Student: The surface this nanobody covers is mostly one face of a helix, plus nearby strand and loop residues, on 7,8-dihydroneopterin aldolase from a Verrucomicrobiales bacterium.

The target sequence is: MEPAYKYIMMNDRIVIREMEIQCSIGVPEEERAEPQALRVTIEMDVDTAPSAKTDSIEQTVDYFLVYQRVHALSAARPRKLIETLAEEISQMVLGEFQVKTVSVQIDKFILPNTRAVSVEIQRRQN

The starting nanobody is: EVQLVESGGGLVQAGGSLRLSCVASGITITNEIMAWYRQPPGNERDWVATIFLKATEYADSVKGRFTVSRDNAKNTLYLQMNSLEPEDTATYYCWDVYAKIWGQGTLVTVSS

Computed backbone of the complex, before any changes:
């Protein structure tokens, strides 16, 4: 439980950092009328040792396919809340990519003199 | 000049099938995020399906019945519509999401 547990708790991650997407999003209907830019960061806990040893994509998360799925999902139907999109992205990653823990951050650039409004969520299998 | 031109619409009986085409010119759609929308008579445009490279997404109302695809050699987006229902009656539009370009639409009428 002591030192070995400490090293086991340190998980490798694959990160897609600050992906720019377009999404029809916002509570007021006029805000949703046209897509607006959002910024998405996805952190996926995955053991990278097997794929690094074999140099094989089948043993890791195909981050290019994740990127494609996020863009397709984000460009889909309108939504009111960035929390909804964050949840959808997390469930897609967990359900389709054999990832046990995913973290999703979405930045929205709607408030004056404010860098961003963000939602940050973490979800696990089960 | 960038244009998207839809075709393949028409009158079909419920349970039938149609394949819609969207031919692009002035832009190569291979790496574009492309979508199908539809506008039922007297209603707003509703999202139907989206494709980006290998990734696809579908509205719940059409999952399992509609398939979006593209032929990169023909620079053409397709929507295969099976098991059509009267509620699928609409003008169907293709849409390049990031270029923000609509096609002119093609009318699909599904009779009961």

How do they meet?

Tutor: All structures and outcomes here are computed predictions, untested by experiment. Numbering runs sequentially along each chain, not by an antibody scheme. The binder's CDR2, from F52 to E57, lies along the target helix between F64 and L73. Framework W47 rests against target A76 and R77, while Y98 in CDR3 hydrogen-bonds to target Q22 and H71.

Student: What comes of replacing the binder's K with S at position 54, along with T to A at position 56?

Tutor: The variant ranks far lower. The original CDR2 residues make backbone hydrogen bonds to target Q68 and R69. The variant has no reliable placement, so the cause is unclear.

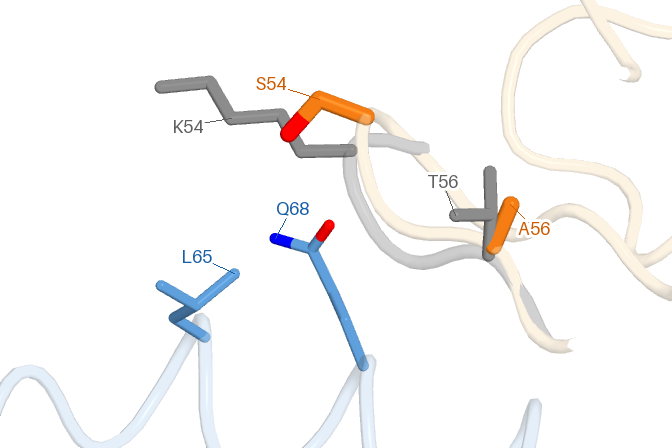
K to S at position 54 and T to A at position 56 are overlaid on the earlier pose, with old side chains gray, new ones orange and target L65 and Q68 blue. Here and below, any dashes link polar atoms that lie close in one sampled model; the text goes by what most predictions agree on, which may be fewer bonds.

Student: What about F to Y at position 52 with A to V at position 55?

Tutor: That is predicted to bind worse. Binder F52 lies against target Y67, Q68 and H71, and binder A55 against Q68 and R69. Added bulk may crowd the helix, though the new pose is uncertain.

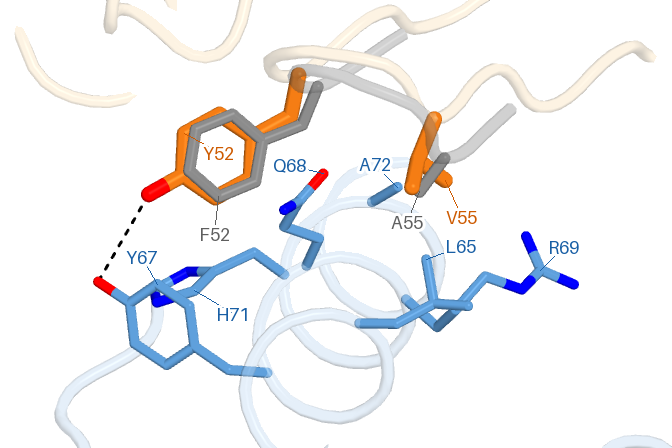
F to Y at position 52 and A to V at position 55 appear beside target Y67, Q68, R69 and H71.

Student: And T to S at position 28 with K to E at position 54?

Tutor: The ranking hardly moves, so the start remains the running best. Position 28 in CDR1 has no lasting contact either way. Position 54 keeps its backbone hydrogen bond to target Q68, which may be why reversing its charge is tolerated.

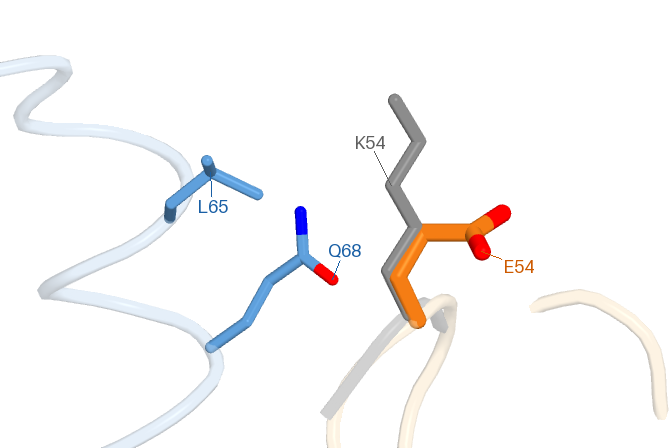
K to E at position 54 is shown with target L65 and Q68.

Student: How does T to L at position 50 fare with A to K at position 55?

Tutor: It comes out about level and is not kept. The binder sits differently: position 50 trades a light touch on target A72, A75 and A76 for packing against R77, and position 55 leaves target Q68 and R69 for Q91.

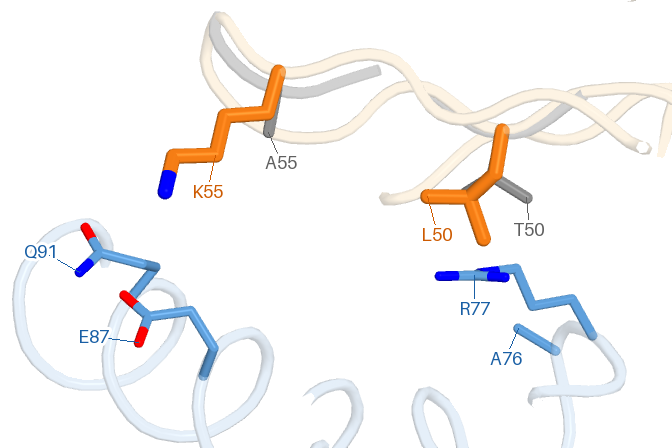
T to L at position 50 and A to K at position 55 appear near target A76, R77, E87 and Q91, with the old binder overlaid on the new pose.

Student: Next are L to I at position 53, E to A at position 57 and Y to R at position 98.

Tutor: This is expected to be a much weaker binder, and its pose is unresolved. Alanine cannot keep binder E57's salt bridge to target R69. However, binder L53's packing against target F64 and Q68 and binder Y98's hydrogen bonds are also at stake.

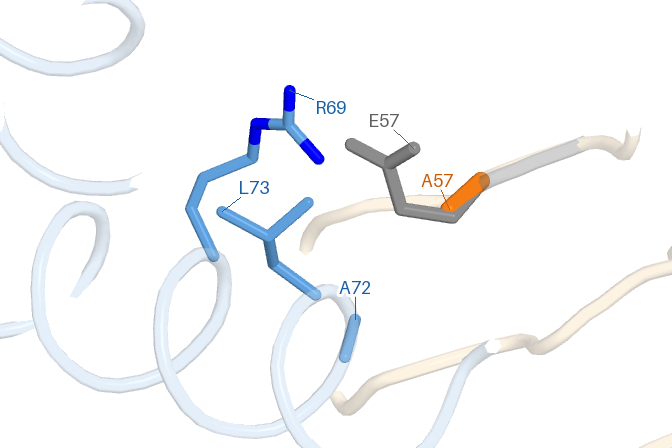
E to A at position 57 is overlaid on the earlier pose near target R69, A72 and L73.

Student: What if F to Y at position 52 comes with V to A at position 97?

Tutor: It falls far behind in the prediction, with no dependable pose. The replacements shorten a CDR3 side chain touching target A75 and add a hydroxyl to the ring against the helix. Both trials with that tyrosine lose, but neither isolates it.

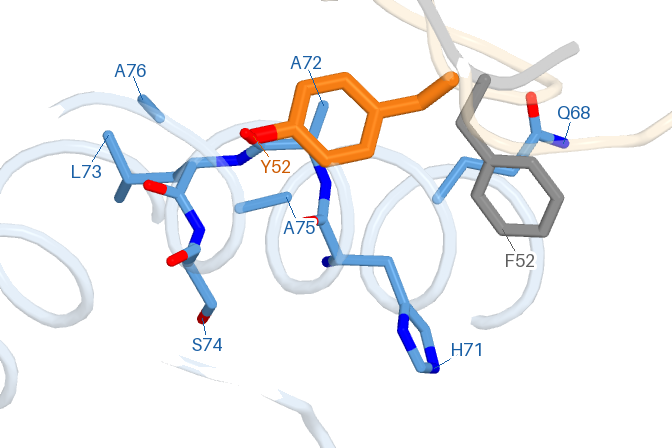
F to Y at position 52 is overlaid on the earlier pose near target Q68, H71 and A75.

Student: How about K to T at position 54 and T to K at position 56?

Tutor: The pair ranks higher and becomes the running best. Binder T54 keeps the backbone hydrogen bond to target Q68 and gains another to that residue, plausibly through its hydroxyl. That may outweigh the loss at position 56, which gives up its backbone bond and only grazes target R69.

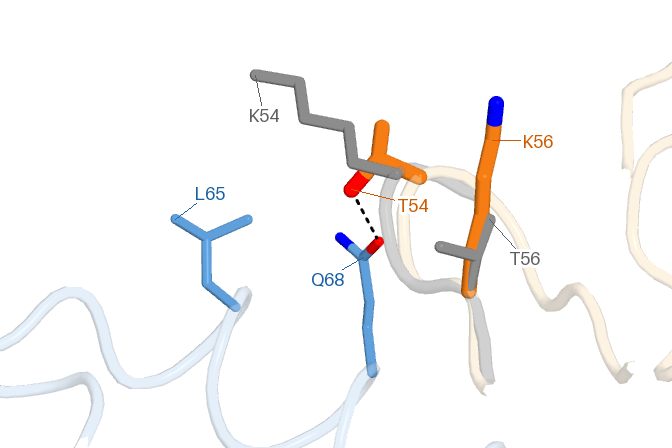
K to T at position 54 and T to K at position 56 appear with target L65 and Q68.

Student: From there, what do A to V at position 55 and E to F at position 57 do?

Tutor: They rank lower. Phenylalanine cannot form the salt bridge to target R69, and valine may be too bulky beside target Q68 and R69. Without a trustworthy pose, either explanation is an inference.

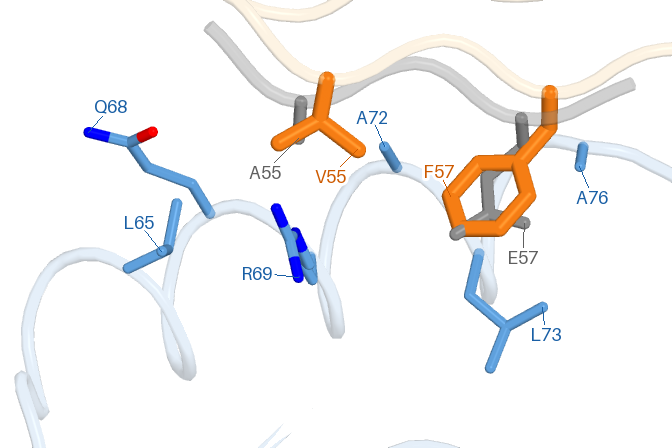
A to V at position 55 and E to F at position 57 are shown against target Q68, R69, A72 and L73.

Student: And Y to K at position 98 alone?

Tutor: It is predicted to bind better and is carried forward. In the running best, the tyrosine merely rests against target Q22, without its starting hydrogen bonds. Lysine only brushes target E20 and Q22, but binder E57 gains contact with target A76 and a salt bridge to R77, and binder W95 meets target P35. Losing the ring perhaps lets the binder settle differently.

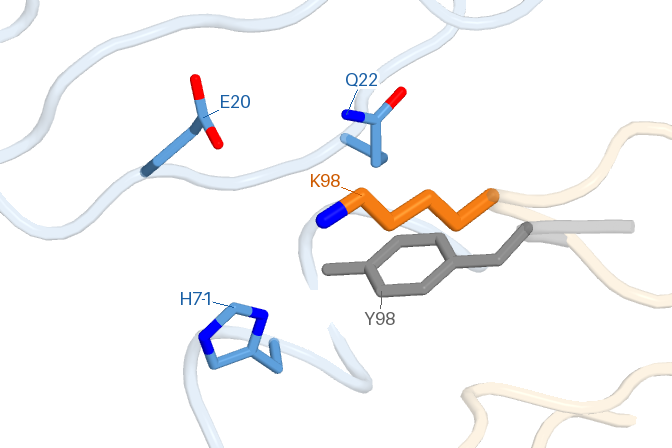
Y to K at position 98 appears with target E20, Q22 and H71.

Student: What follows from I to L at position 33 and T to S at position 50?

Tutor: Predicted binding is much worse. Binder I33 in CDR1 leans on target H71, and binder T50 skims target A72, A75 and A76. Both replacements remove a branch near the backbone, which might matter for shape, but the variant cannot be placed reliably.

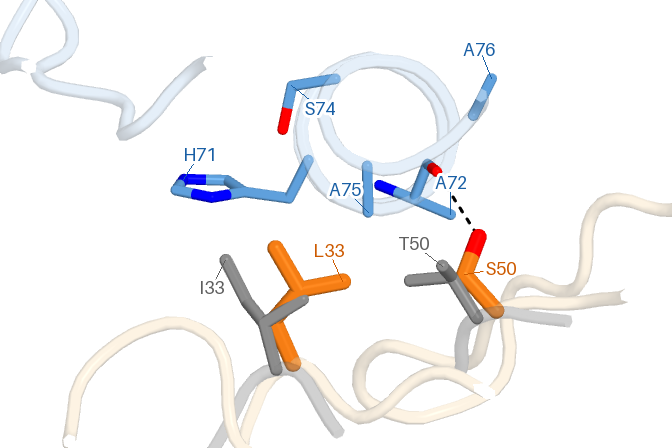
I to L at position 33 and T to S at position 50 appear beside target H71, A72, A75 and A76.

Student: Suppose it is I to V at position 33, with W to Y at position 95?

Tutor: That comes out ahead in the prediction and is the new running best. Valine touches target H71 and A75 only lightly, tyrosine keeps the CDR3 contact with target P35, and binder E57 loses its bridge to target R77. These contacts do not explain the gain.

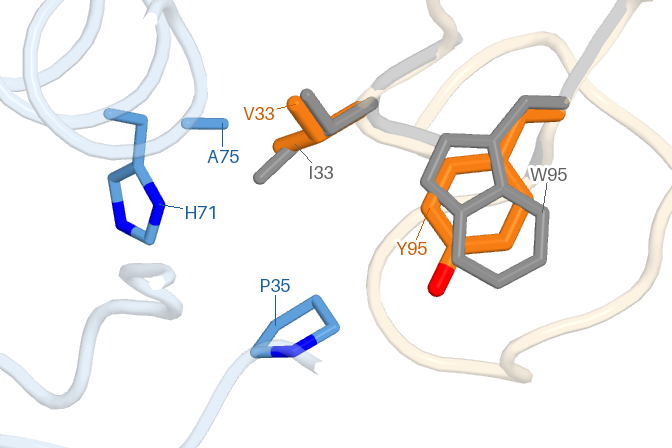
I to V at position 33 and W to Y at position 95 are shown with target P35, H71 and A75.

Student: What of A to L at position 55, V to N at position 97 and K to T at position 98?

Tutor: Together they rank far lower, leaving the pose uncertain. Binder V97 nestles among target Q22, P35 and A75, a largely nonpolar spot that may suit asparagine poorly. Leucine could also crowd target Q68 and R69, and threonine may miss lysine's contact with Q22.

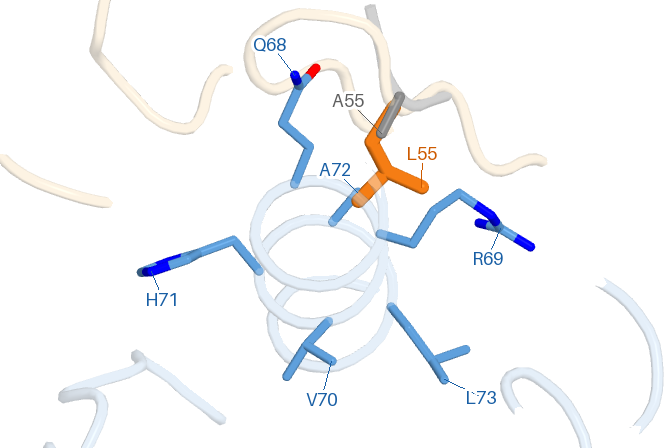
A to L at position 55 is overlaid on the earlier pose near target Q68, R69 and A72.

Student: Does E to S at position 32 change anything?

Tutor: The rank is essentially unchanged, and the replacement is dropped. Neither residue holds a contact with the target. Elsewhere, binder K100 gains a salt bridge to target E34, while binder V97 loses touch with target Q22.

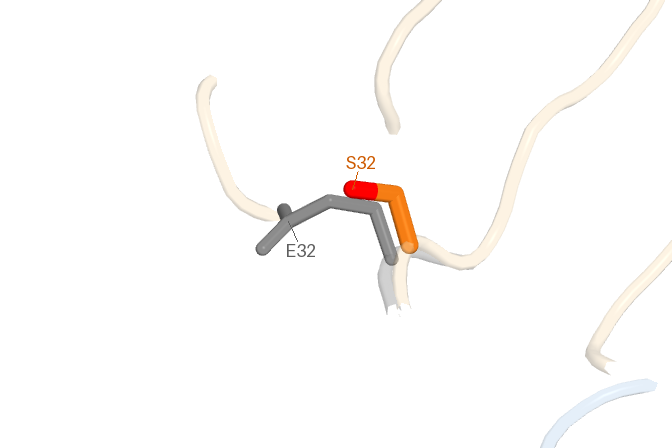
E to S at position 32 is shown, with no target residue close enough to draw.

Student: Then come T to N at position 28, T to V at position 50 and A to L at position 99.

Tutor: This is expected to be a stronger binder, and all three are kept. Position 50, already against target A72, now reaches A76 too. Swapping a hydroxyl for a methyl plausibly suits those alanines. Positions 28 and 99 make no stable contact before or after, but could contribute indirectly.

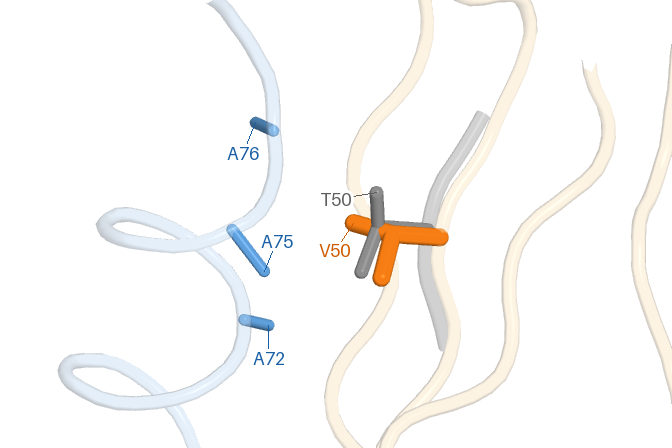
T to V at position 50 appears with target A72, A75 and A76.

Student: How do L to I at position 53 and K to R at position 56 fare?

Tutor: They come out far behind in the prediction, with no settled pose. Binder L53 lies against target F64 and Q68, whereas binder K56 hardly reaches target R69. Leucine's shape may therefore matter, though the trial cannot separate the two.

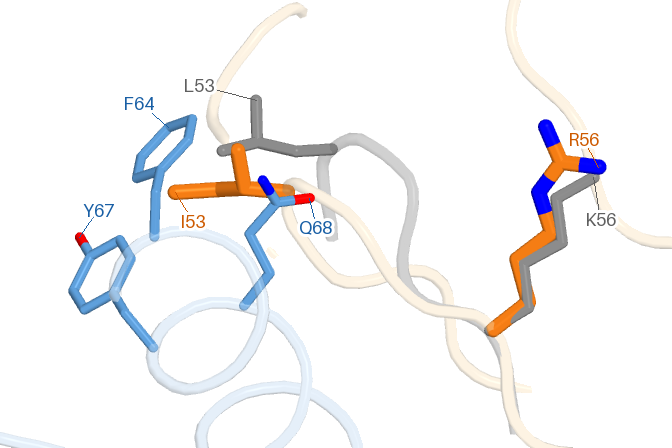
L to I at position 53 and K to R at position 56 are overlaid on the earlier pose near target F64, Y67 and Q68.

Student: And V to T at position 50 with L to Y at position 99?

Tutor: That ranks lower. Threonine keeps target A72 but loses A76, which supports the case for valine there. Position 99 still has no lasting contact, yet its replacement could share the blame.

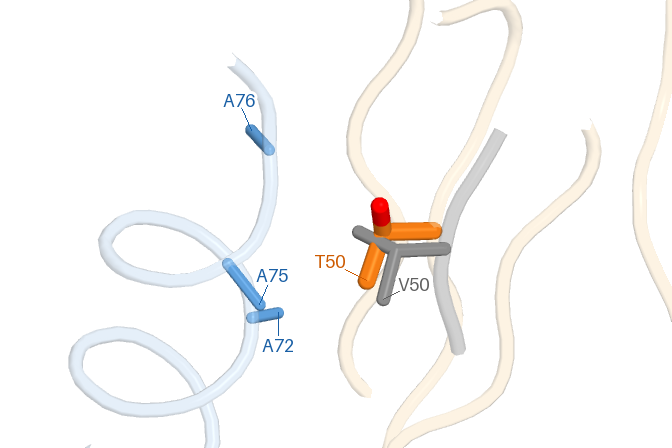
V to T at position 50 appears with target A72, A75 and A76.

Student: What about L to A at position 53, T to L at position 54 and Y to M at position 95?

Tutor: The variant is predicted to bind far worse. Its placement is unclear, but alanine offers target F64 less surface, leucine has no hydroxyl for target Q68, and methionine replaces a ring that grazes target P35.

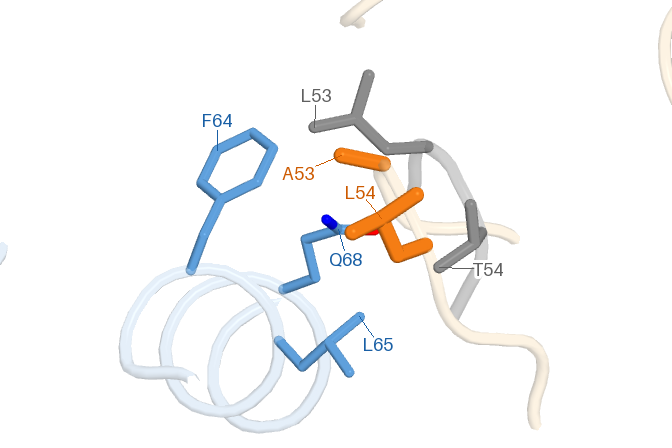
L to A at position 53 and T to L at position 54 are overlaid on the earlier pose near target F64, L65 and Q68.

Student: And V to Y at position 50 with K to R at position 98?

Tutor: It ranks far lower, and no reliable pose emerges. Tyrosine may be too large for valine's place against target A72 and A76, and arginine may disturb lysine's contact with target Q22.

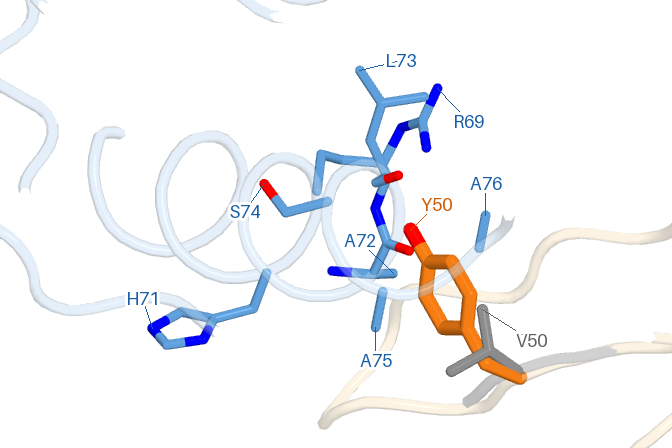
V to Y at position 50 is overlaid on the earlier pose near target A72, A75 and A76.

Student: Which design is best overall?

Tutor: The one carrying N28, V33, V50, T54, K56, Y95, K98 and L99, which ranks far higher than the start. Its sequence is: EVQLVESGGGLVQAGGSLRLSCVASGINITNEVMAWYRQPPGNERDWVAVIFLTAKEYADSVKGRFTVSRDNAKNTLYLQMNSLEPEDTATYYCYDVKLKIWGQGTLVTVSS

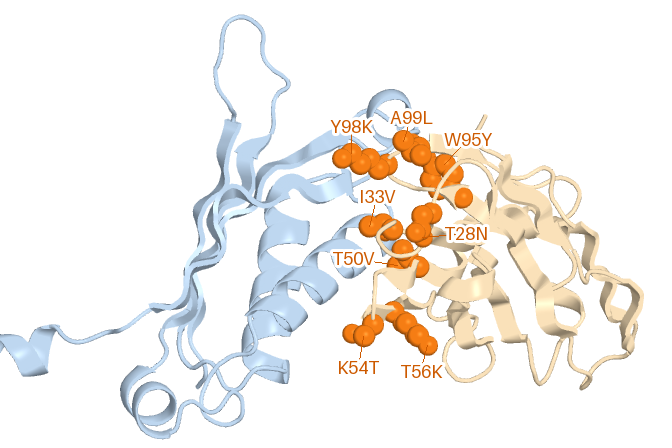
The whole final complex has the target pale blue, the binder pale orange and side chains that differ from the start as orange spheres.

Student: So what does this target want from a binder?

Tutor: The predictions favor a CDR2 fitted closely to the helix. That means aromatic F52 against target Y67, Q68 and H71, nonpolar L53 against target F64, and a small hydrogen-bonding T54 at target Q68. Binder A55 stays small, acidic E57 pairs with target R69, and compact, nonpolar V50 covers target A72 and A76.

Around that core, binder W47 rests against target A76 and R77, nonpolar V97 sits among target Q22, P35 and A75, and binder K98 and K100 reach target Q22 and the E34 and P35 loop, respectively.

The predictions discourage tyrosine at position 52, replacing the leucine at 53, losing the acid at 57 or the valine at 97, and, in this pose, adding bulk at 50 or 55. Those warnings come from combined replacements, so each is tentative on its own.